Nanobody variants against an McjB domain protein

The target is the microcin J25-processing protein McjB C-terminal domain-containing protein from Actinomycetes.

Target sequence: MVLEPREPVPLRRRPAALLAVGAARLLVLLPPRRIRRALTLARRGAAPATAEEALAARRAVVALSARCAGEGCLQRSMATALLCRMRGVWPDWCTGVRTSPFRAHAWVEVAGLPIGESHSPGYYHRLMVVPGGGPGGRPGTGPGRREPRAAVTAPGAAAVTGPA

Starting nanobody, numbered sequentially along the chain: EVQLVESGGGLVQPGGSLTLSCAASGFTDSEEIMAWYRQAPGKKRELVAGINTFGVTNYADSVKGRFTISRDNAKNSVYLQMNSLRAEDTAVYYCAAIVLSFGGSLRLTVYWGQGTLVTVSS

Structure prediction before any mutation:
């Protein structure tokens, strides 16, 4: 298992990040529909996150949780979104699949750009989305905007077995 | 247990049309993509089209504009309308359900139907 690089988190920022990691650890036990409902409720009132805000939150989550630094993409993505919410903002929280080969992943996006991920926009077919603020956010739709810059490398895709 | 039953395959002439149907059962509180795959002799199984529970679709480039996937959530059924069929569309077509579950970690399970043969020939 390869862990993402983990950088020190200032002491003043640790309590919020640990709370987000802990909350996400409990939330990952729920069925998908309940997770979507919980995150949709948590998003209420938040402004759209910037790419910098989402990346800062993701880095803090990775720094404080080995599961989030490794193969725990579901917990990482939810903790990232929840930490953003505690800072007043919300990124697009996404899950998706790839069908050749079969893989599942969870991540956050801002303006169609996967944040802190090694994949480009469109690499996964999005399945569940809890979009950032604004009336136009809709589950299951991709933004389709031009990518302004390359995604950052991050492991975390789930593997599946099955007949082909 | 999830079960998928395909129907609608057969022999058609080039330029013809065919509708495949897949009846699904056994889903419990999950999020899934329903999809059609095909496998021609000597080739790898490839995605043809997929659709999620909200109706968002994706298509292989080779079938865009000719095939349409649709879904009836009330009947748990998915359909593939195939128009302007070509000889290269000849394959066994498989219905698939790609199911996410979360129980502590993100998991993906793929359920397959038995396959239905589509033959496009003069």
């Amino acid at each position: 298992m390869v862990l993402e690089p983990r950088e020190p988190v200032p002491l003043r920022r640790r309590p919020a990040a640990l709370l987000a990691v802990g909350a996400a650890r409990l939330l990952v036990l729920l069925p998908p529909r309940r997770i979507r409902r919980a995150l949709t409720l948590a998003r209420r009132g938040a402004a759209p996150a910037t790419a910098e805000e989402a990346l800062a939150a993701r880095r803090a989550v990775v720094a404080l949780s080995a599961r989030c630094a490794g193969e725990g993409c579901l917990q990482r993505s939810m903790a990232t979104a929840l930490l953003c919410r505690m800072r007043g903002v919300w990124p697009d929280w996404c899950t998706g699949v790839r069908t050749s080969p079969f893989r599942a992943h969870a991540w956050v996006e801002v303006a169609g750009l996967p944040i802190g991920e090694s994949h480009s926009p469109g690499y996964y077919h999005r399945l569940m989305v809890v979009p950032g603020g604004g009336p136009g956010g809709r589950p299951g739709t991709g933004p389709g905007r031009r990518e302004p810059r390359a995604a950052v490398t991050a492991p975390g895709a789930a593997a599946v077995t099955g007949p082909a | 247990e999830v079960q998928l039953v395909e129907s609608g395959g057969g022999l058609v002439q080039p330029g013809g049309s065919l509708t495949l149907s897949c009846a699904a059962s056994g889903f419990t509180d999950s999020e899934e993509i329903m999809a059609w795959y095909r496998q021609a002799p000597g080739k790898k199984r490839e995605l043809v089209a997929g659709i999620n529970t909200f109706g968002v679709t994706n298509y292989a480039d080779s079938v865009k504009g000719r095939f349409t996937i649709s879904r009836d959530n009330a009947k748990n059924s998915v359909y593939l309308q195939m128009n302007s069929l070509r000889a290269e569309d000849t394959a066994v077509y498989y219905c698939a359900a790609i199911v996410l579950s979360f129980g502590g970690s993100l998991r993906l399970t793929v359920y397959w139907g038995q396959g239905t043969l589509v033959t496009v020939s003069s």

Every structure and binding outcome here comes from computation, not measurement.

1. Are S105W and V110M likely to make the binder stickier toward the target? In the binder's CDR3 loop, Ser105 grazes target Leu74, and Val110 rests against target Phe102 and Val160. No, the design is likely less sticky, so the starting nanobody remains the parent sequence, on which further designs are built. No reliable pose emerges. The larger side chains may crowd the interface, but neither can be blamed individually.

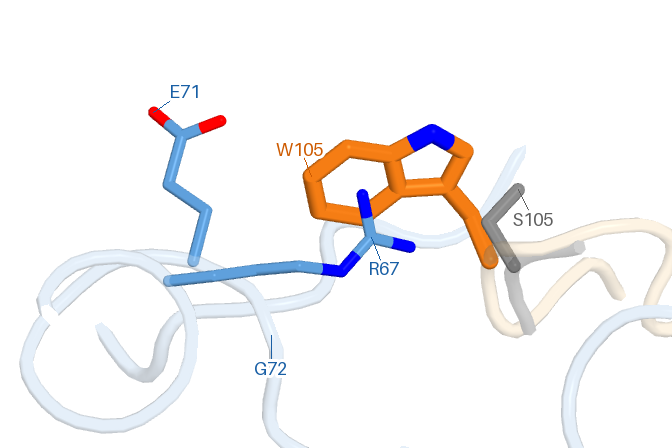
S105W is shown near target Arg67, Glu71 and Gly72, with the old side chain gray, the new one orange and target residues blue. The close-ups each come from a single predicted structure, whose polar contacts are dashed; the text follows the consensus of the predictions, so the two can differ.

2. Does L106G improve predicted binding, or is it a liability? Leu106 in CDR3 lies against target Ala104 and His105. The replacement is a severe liability and is discarded. The binder cannot be placed with confidence, plausibly because glycine removes hydrophobic packing and loosens the loop.

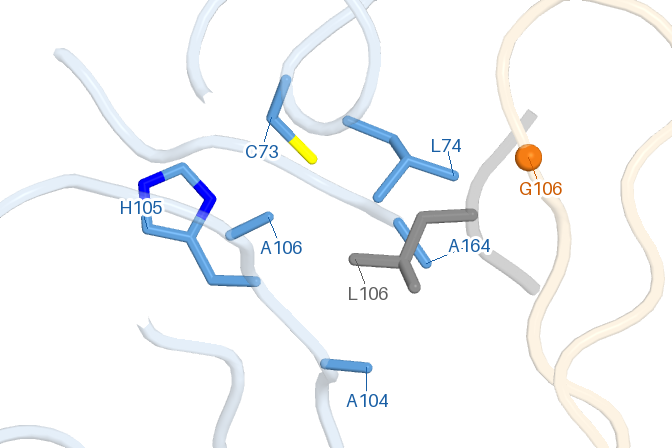
L106G is shown with target Cys73, Leu74, Ala104, His105 and Ala106.

3. Does V110I leave the binder's predicted affinity intact? This replacement adds a carbon to the CDR3 valine that meets target Phe102 and Val160. No, predicted affinity drops, and valine stays. Ile110 keeps only target Phe102, and the pose shifts. Binder Asp29 gains a salt bridge to target Arg34, but binder Ile33 leaves target Val97, and framework Tyr37 loses both its hydrogen bond to the target's Thr99 backbone and its packing against target Phe102. Even a little extra bulk here seems to unseat other contacts.

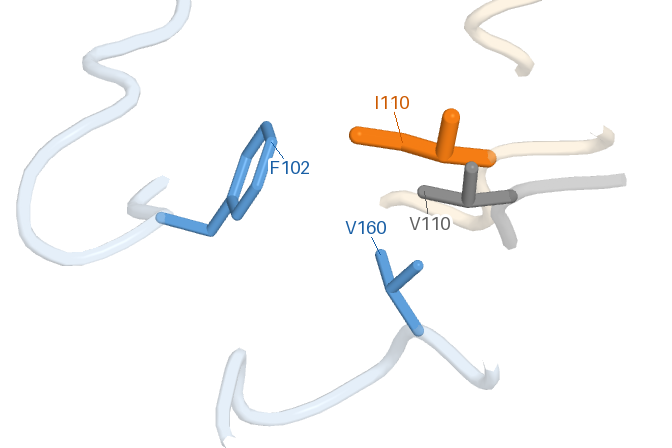
V110I is shown beside target Phe102 and Val160.

4. Should L106N, which puts an amide where the CDR3 leucine contacts target Ala104 and His105, be considered a downgrade from the parent sequence? Yes, it is a large predicted downgrade and is not kept. There is no dependable pose. Since asparagine and glycine both fare badly, the position probably needs nonpolar bulk.

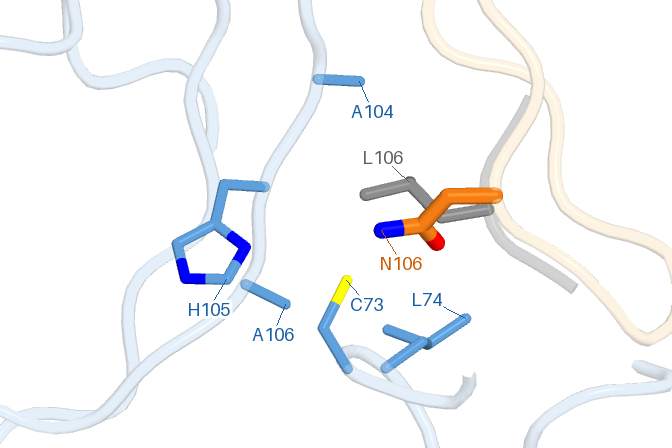
L106N is shown among target Leu74, Ala104, His105 and Ala106.

5. Suppose L100I and L108T are introduced into CDR3: what happens to binding? Leu100 touches target Val97 and Leu127, while Leu108 spans target Val97, Phe102, Arg103, Ala104 and Val160. Binding is predicted to weaken, so both leucines stay. Ile100 retains the same partners and the backbone of binder Ser30 gains a hydrogen bond to target Arg33, but Thr108 only skims target Val97, Arg103 and Ala104. Lost packing around the smaller, polar threonine is a plausible cause, though it is not tested alone.

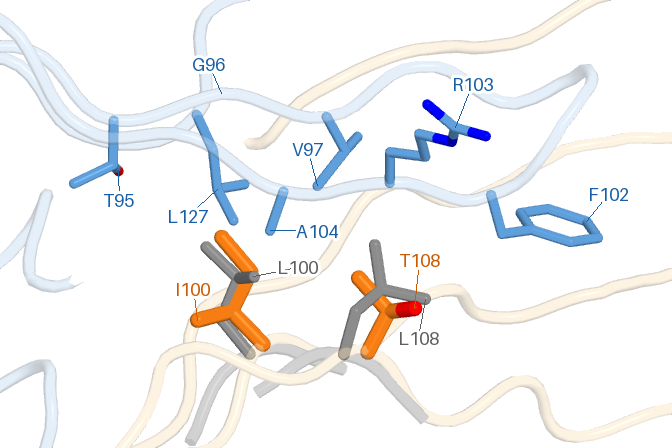
L100I and L108T are shown with target Val97, Phe102, Arg103, Ala104 and Leu127.

6. Does L108I bring about stronger predicted binding than that of the parent sequence? It alters the same CDR3 leucine, which covers target Val97, Phe102 through Ala104, and Val160. No, computed binding roughly matches, and the parent sequence stands. In a shifted pose, Ile108 holds target Val97 and Phe102, while binder Tyr37 loses its hydrogen bond to target Thr99. A hydrophobic side chain of equal size apparently suffices.

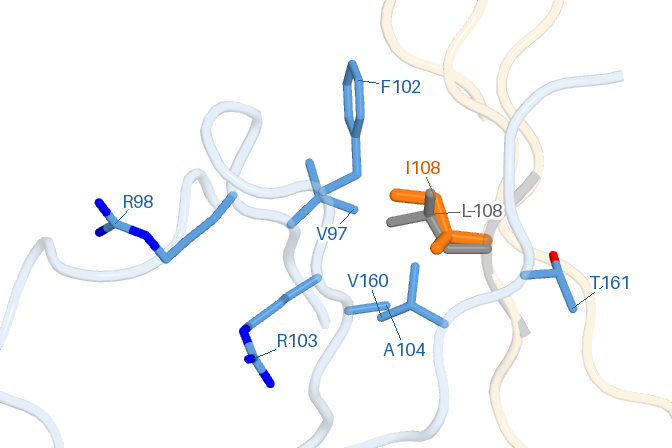
L108I is shown near target Val97, Phe102, Arg103, Ala104 and Val160.

7. Are E31Y and L100Q likely to make the binder stickier? Glu31 in CDR1 forms a salt bridge with target Arg36 and leans on target Met128, while binder Leu100 meets target Val97 and Leu127. No, the design is likely far less sticky and is set aside. It yields no trustworthy pose. Losing the charge pair, putting an amide on a hydrophobic patch, or both could be responsible.

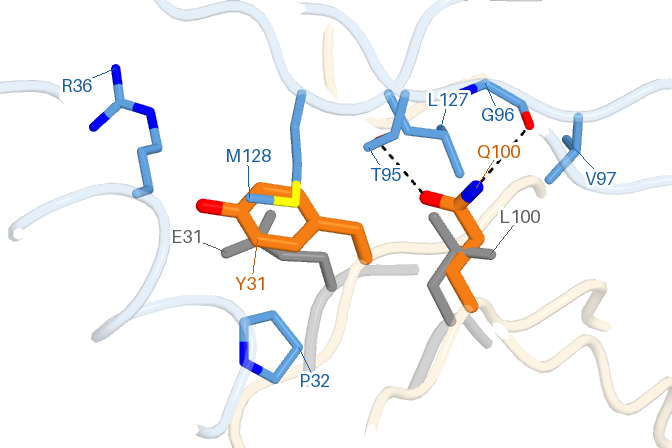
E31Y and L100Q are shown with target Arg36, Val97, Leu127 and Met128.

8. Do F54Y and V56H improve predicted binding, or are they a liability? In CDR2, Phe54 brushes target Leu127, and Val56 has no lasting contact. The pair is about neutral and is not carried forward. Tyr54 settles against target Leu127, while His56 makes a backbone hydrogen bond to target His125 and touches target Glu147. These added contacts bring no clear benefit, perhaps because burying polar groups has an offsetting cost.

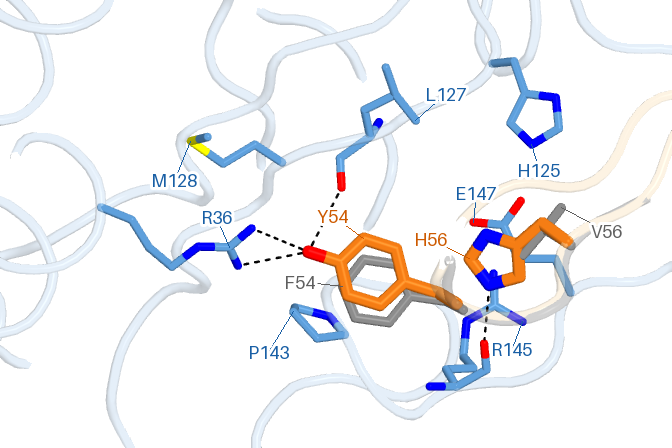
F54Y and V56H are shown near target His125, Leu127 and Glu147, with the old binder laid onto the new pose.

9. Do D29F and I98G leave predicted affinity intact? Asp29 in CDR1 pairs with the charge of target Arg33, and Ile98 in CDR3 sits against target Val97, Thr99 and Phe102. No, predicted affinity drops, and neither replacement is kept. Neither new residue holds a steady contact, and the pose moves, bringing binder Glu31 against target Arg33. The missing salt bridge and the gap left by glycine may each contribute.

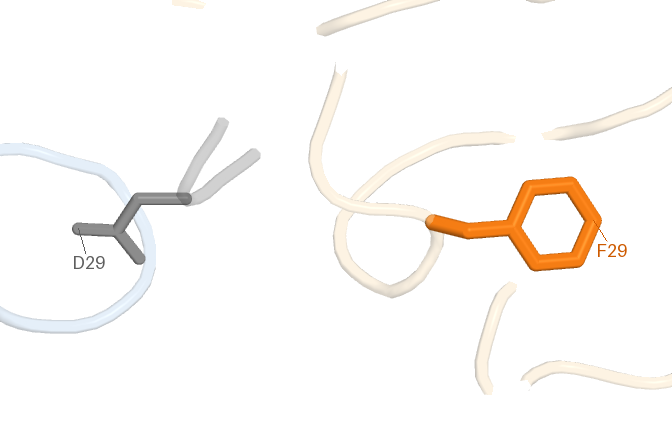
D29F is shown with the old binder laid onto the new pose and no target residue close enough to draw.

10. Should N58H, at a CDR2 asparagine that rests against target His125, be considered a downgrade? No, it is a predicted upgrade and joins the parent sequence. His58 packs against the same target histidine, so the contacts alone do not explain the gain. Its ring may offer a broader surface than the amide does.

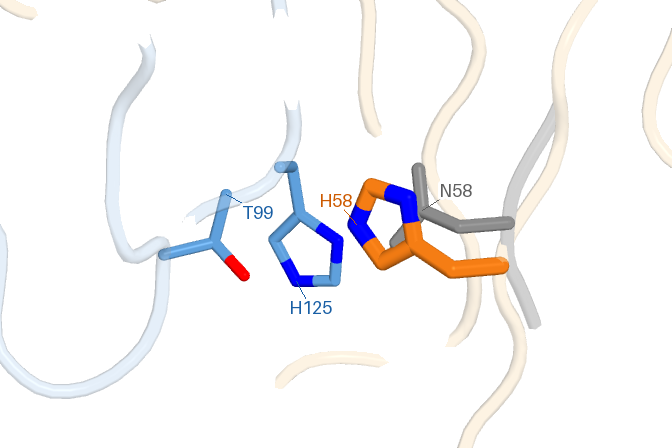
N58H is shown beside target Thr99 and His125.

11. Suppose F102Y is introduced into the binder: what happens to binding? The binder's own Phe102, in CDR3, nestles among target Pro32, Ile35, Leu74 and Met128. Binding is predicted to improve, and the parent sequence now carries N58H and F102Y. Tyr102 keeps those partners and adds packing and a hydrogen bond with target Thr95. The hydroxyl probably satisfies a polar spot in this largely hydrophobic pocket while the ring preserves the fit.

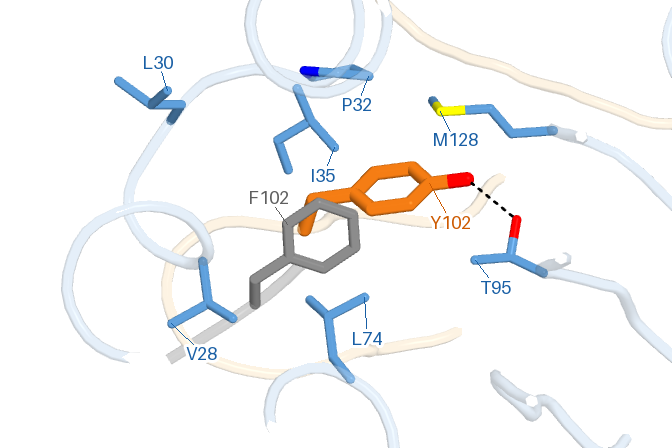
F102Y is shown among target Pro32, Ile35, Leu74, Thr95 and Met128.

12. Do E31F and Y102Q bring about stronger predicted binding? Binder Glu31 supplies the salt bridge to target Arg36, and binder Tyr102 occupies the pocket beside target Thr95. No, computed binding weakens sharply, and the parent sequence is unchanged. No convincing pose is found. Phenylalanine cannot form the salt bridge and glutamine lacks the aromatic ring, so either loss could matter.

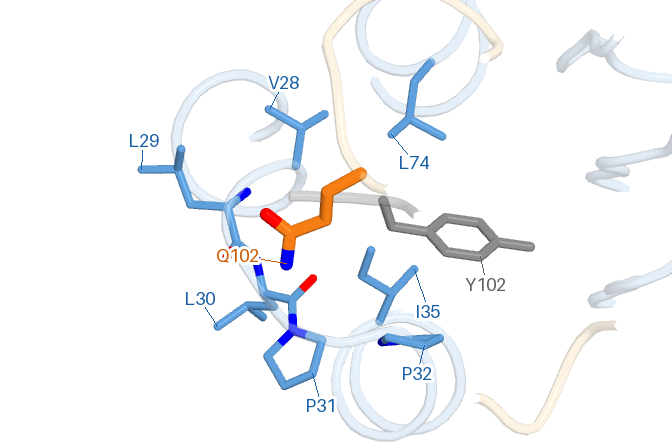
Y102Q is shown near target Pro32, Ile35 and Leu74, with the variant laid onto the earlier design's pose.

13. Is F54P likely to make the binder stickier? In the current parent sequence, Phe54 of CDR2 lies against target Leu127. No, stickiness is likely about unchanged, and phenylalanine stays. The pose shifts and Pro54 makes no persistent contact, which suggests that the aromatic ring here contributes little.

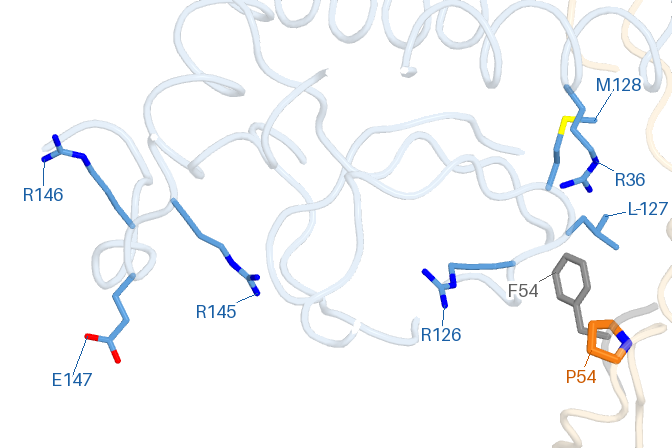
F54P is shown with target Arg36, Arg126, Leu127 and Met128.

14. Do H58A and G104P improve predicted binding, or are they a liability? Binder His58 now hydrogen-bonds to target Thr99 and His125 and packs against the latter, while Gly104 in CDR3 shares a backbone hydrogen bond with target Val28. The pair is a major liability and is dropped. The pose is too uncertain to interpret. Alanine removes the histidine ring, and proline lacks a backbone NH and restricts the loop, so either could explain the result.

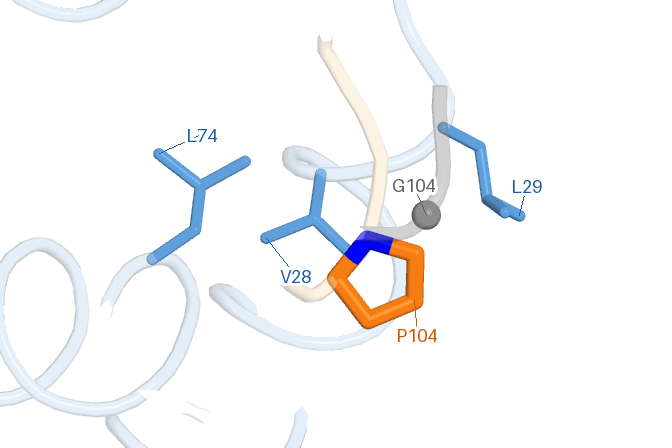
G104P is shown near target Val28, Leu29 and Leu74, with the variant laid onto the earlier design's pose.

15. Should T28F with L108I be considered a downgrade from the parent sequence? Thr28 in CDR1 has no stable contact, and binder Leu108 covers target Val97, Phe102, Arg103 and Ala104. No, this is a predicted upgrade, and both replacements are kept. Ile108 retains those partners, while Phe28 just reaches target Arg33. As the pose shifts, binder Ser30 meets target Pro32 and binder Phe54 meets target Val129. Meanwhile, binder Asp29 loses its salt bridge to target Arg33, and binder Ile33 leaves target Val97. The gain may come from this reseating. L108I alone is neutral in design 6, but the parent sequence differs there, so neither replacement can take sole credit.

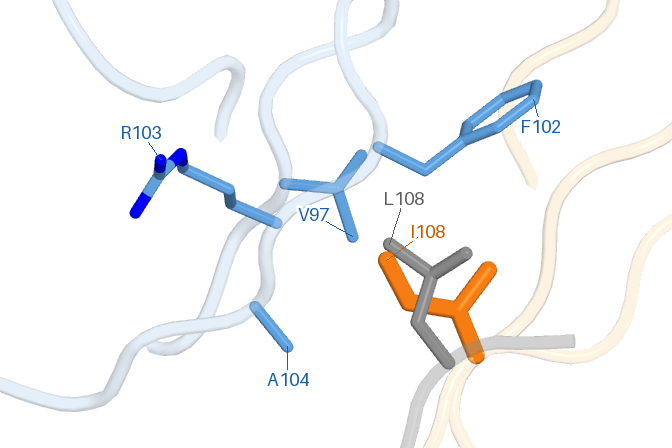
L108I is shown with target Val97, Phe102, Arg103 and Ala104.

Design 15 is the best overall. It carries T28F, N58H, F102Y and L108I, has a confidently modelled interface, and is predicted to bind far better than the starting nanobody.

Final sequence: EVQLVESGGGLVQPGGSLTLSCAASGFFDSEEIMAWYRQAPGKKRELVAGINTFGVTHYADSVKGRFTISRDNAKNSVYLQMNSLRAEDTAVYYCAAIVLSYGGSLRITVYWGQGTLVTVSS

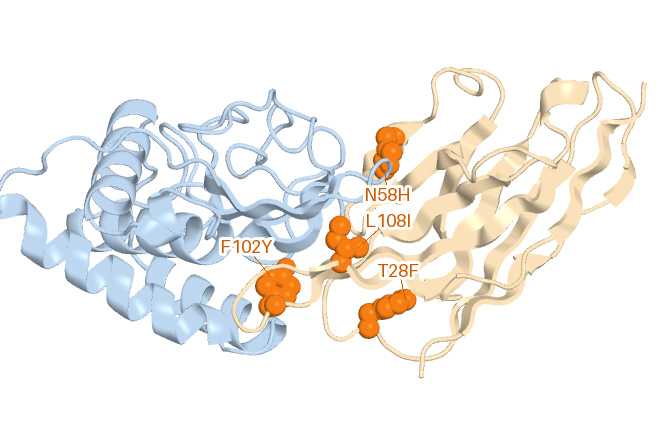
The whole final complex is shown with the target pale blue, the binder pale orange and the side chains that differ from the start as orange spheres.

The predictions favor a hydrophobic CDR3 spread over the target's strands. Binder Ile98, Leu100 and a leucine or isoleucine at 108 surround target Val97, and binder Leu106 covers target Ala104 and His105. Binder Val110 joins framework Tyr37 and Trp112 around target Phe102.

They also favor well-placed polar groups: tyrosine at binder position 102 to reach target Thr95, and histidine at binder position 58 beside target Thr99 and His125. The best design retains binder Glu31 opposite target Arg36 and binder Gly104 against the backbone of target Val28, though neither is tested alone. Binder position 54 appears tolerant.

The clearest things to avoid in the binder are glycine or asparagine at 106 and extra bulk at 110. Paired replacements also suggest, less firmly, avoiding glycine at 98, polar residues at 100 or 108, aromatics at 31, loss of the ring at 102 and proline at 104.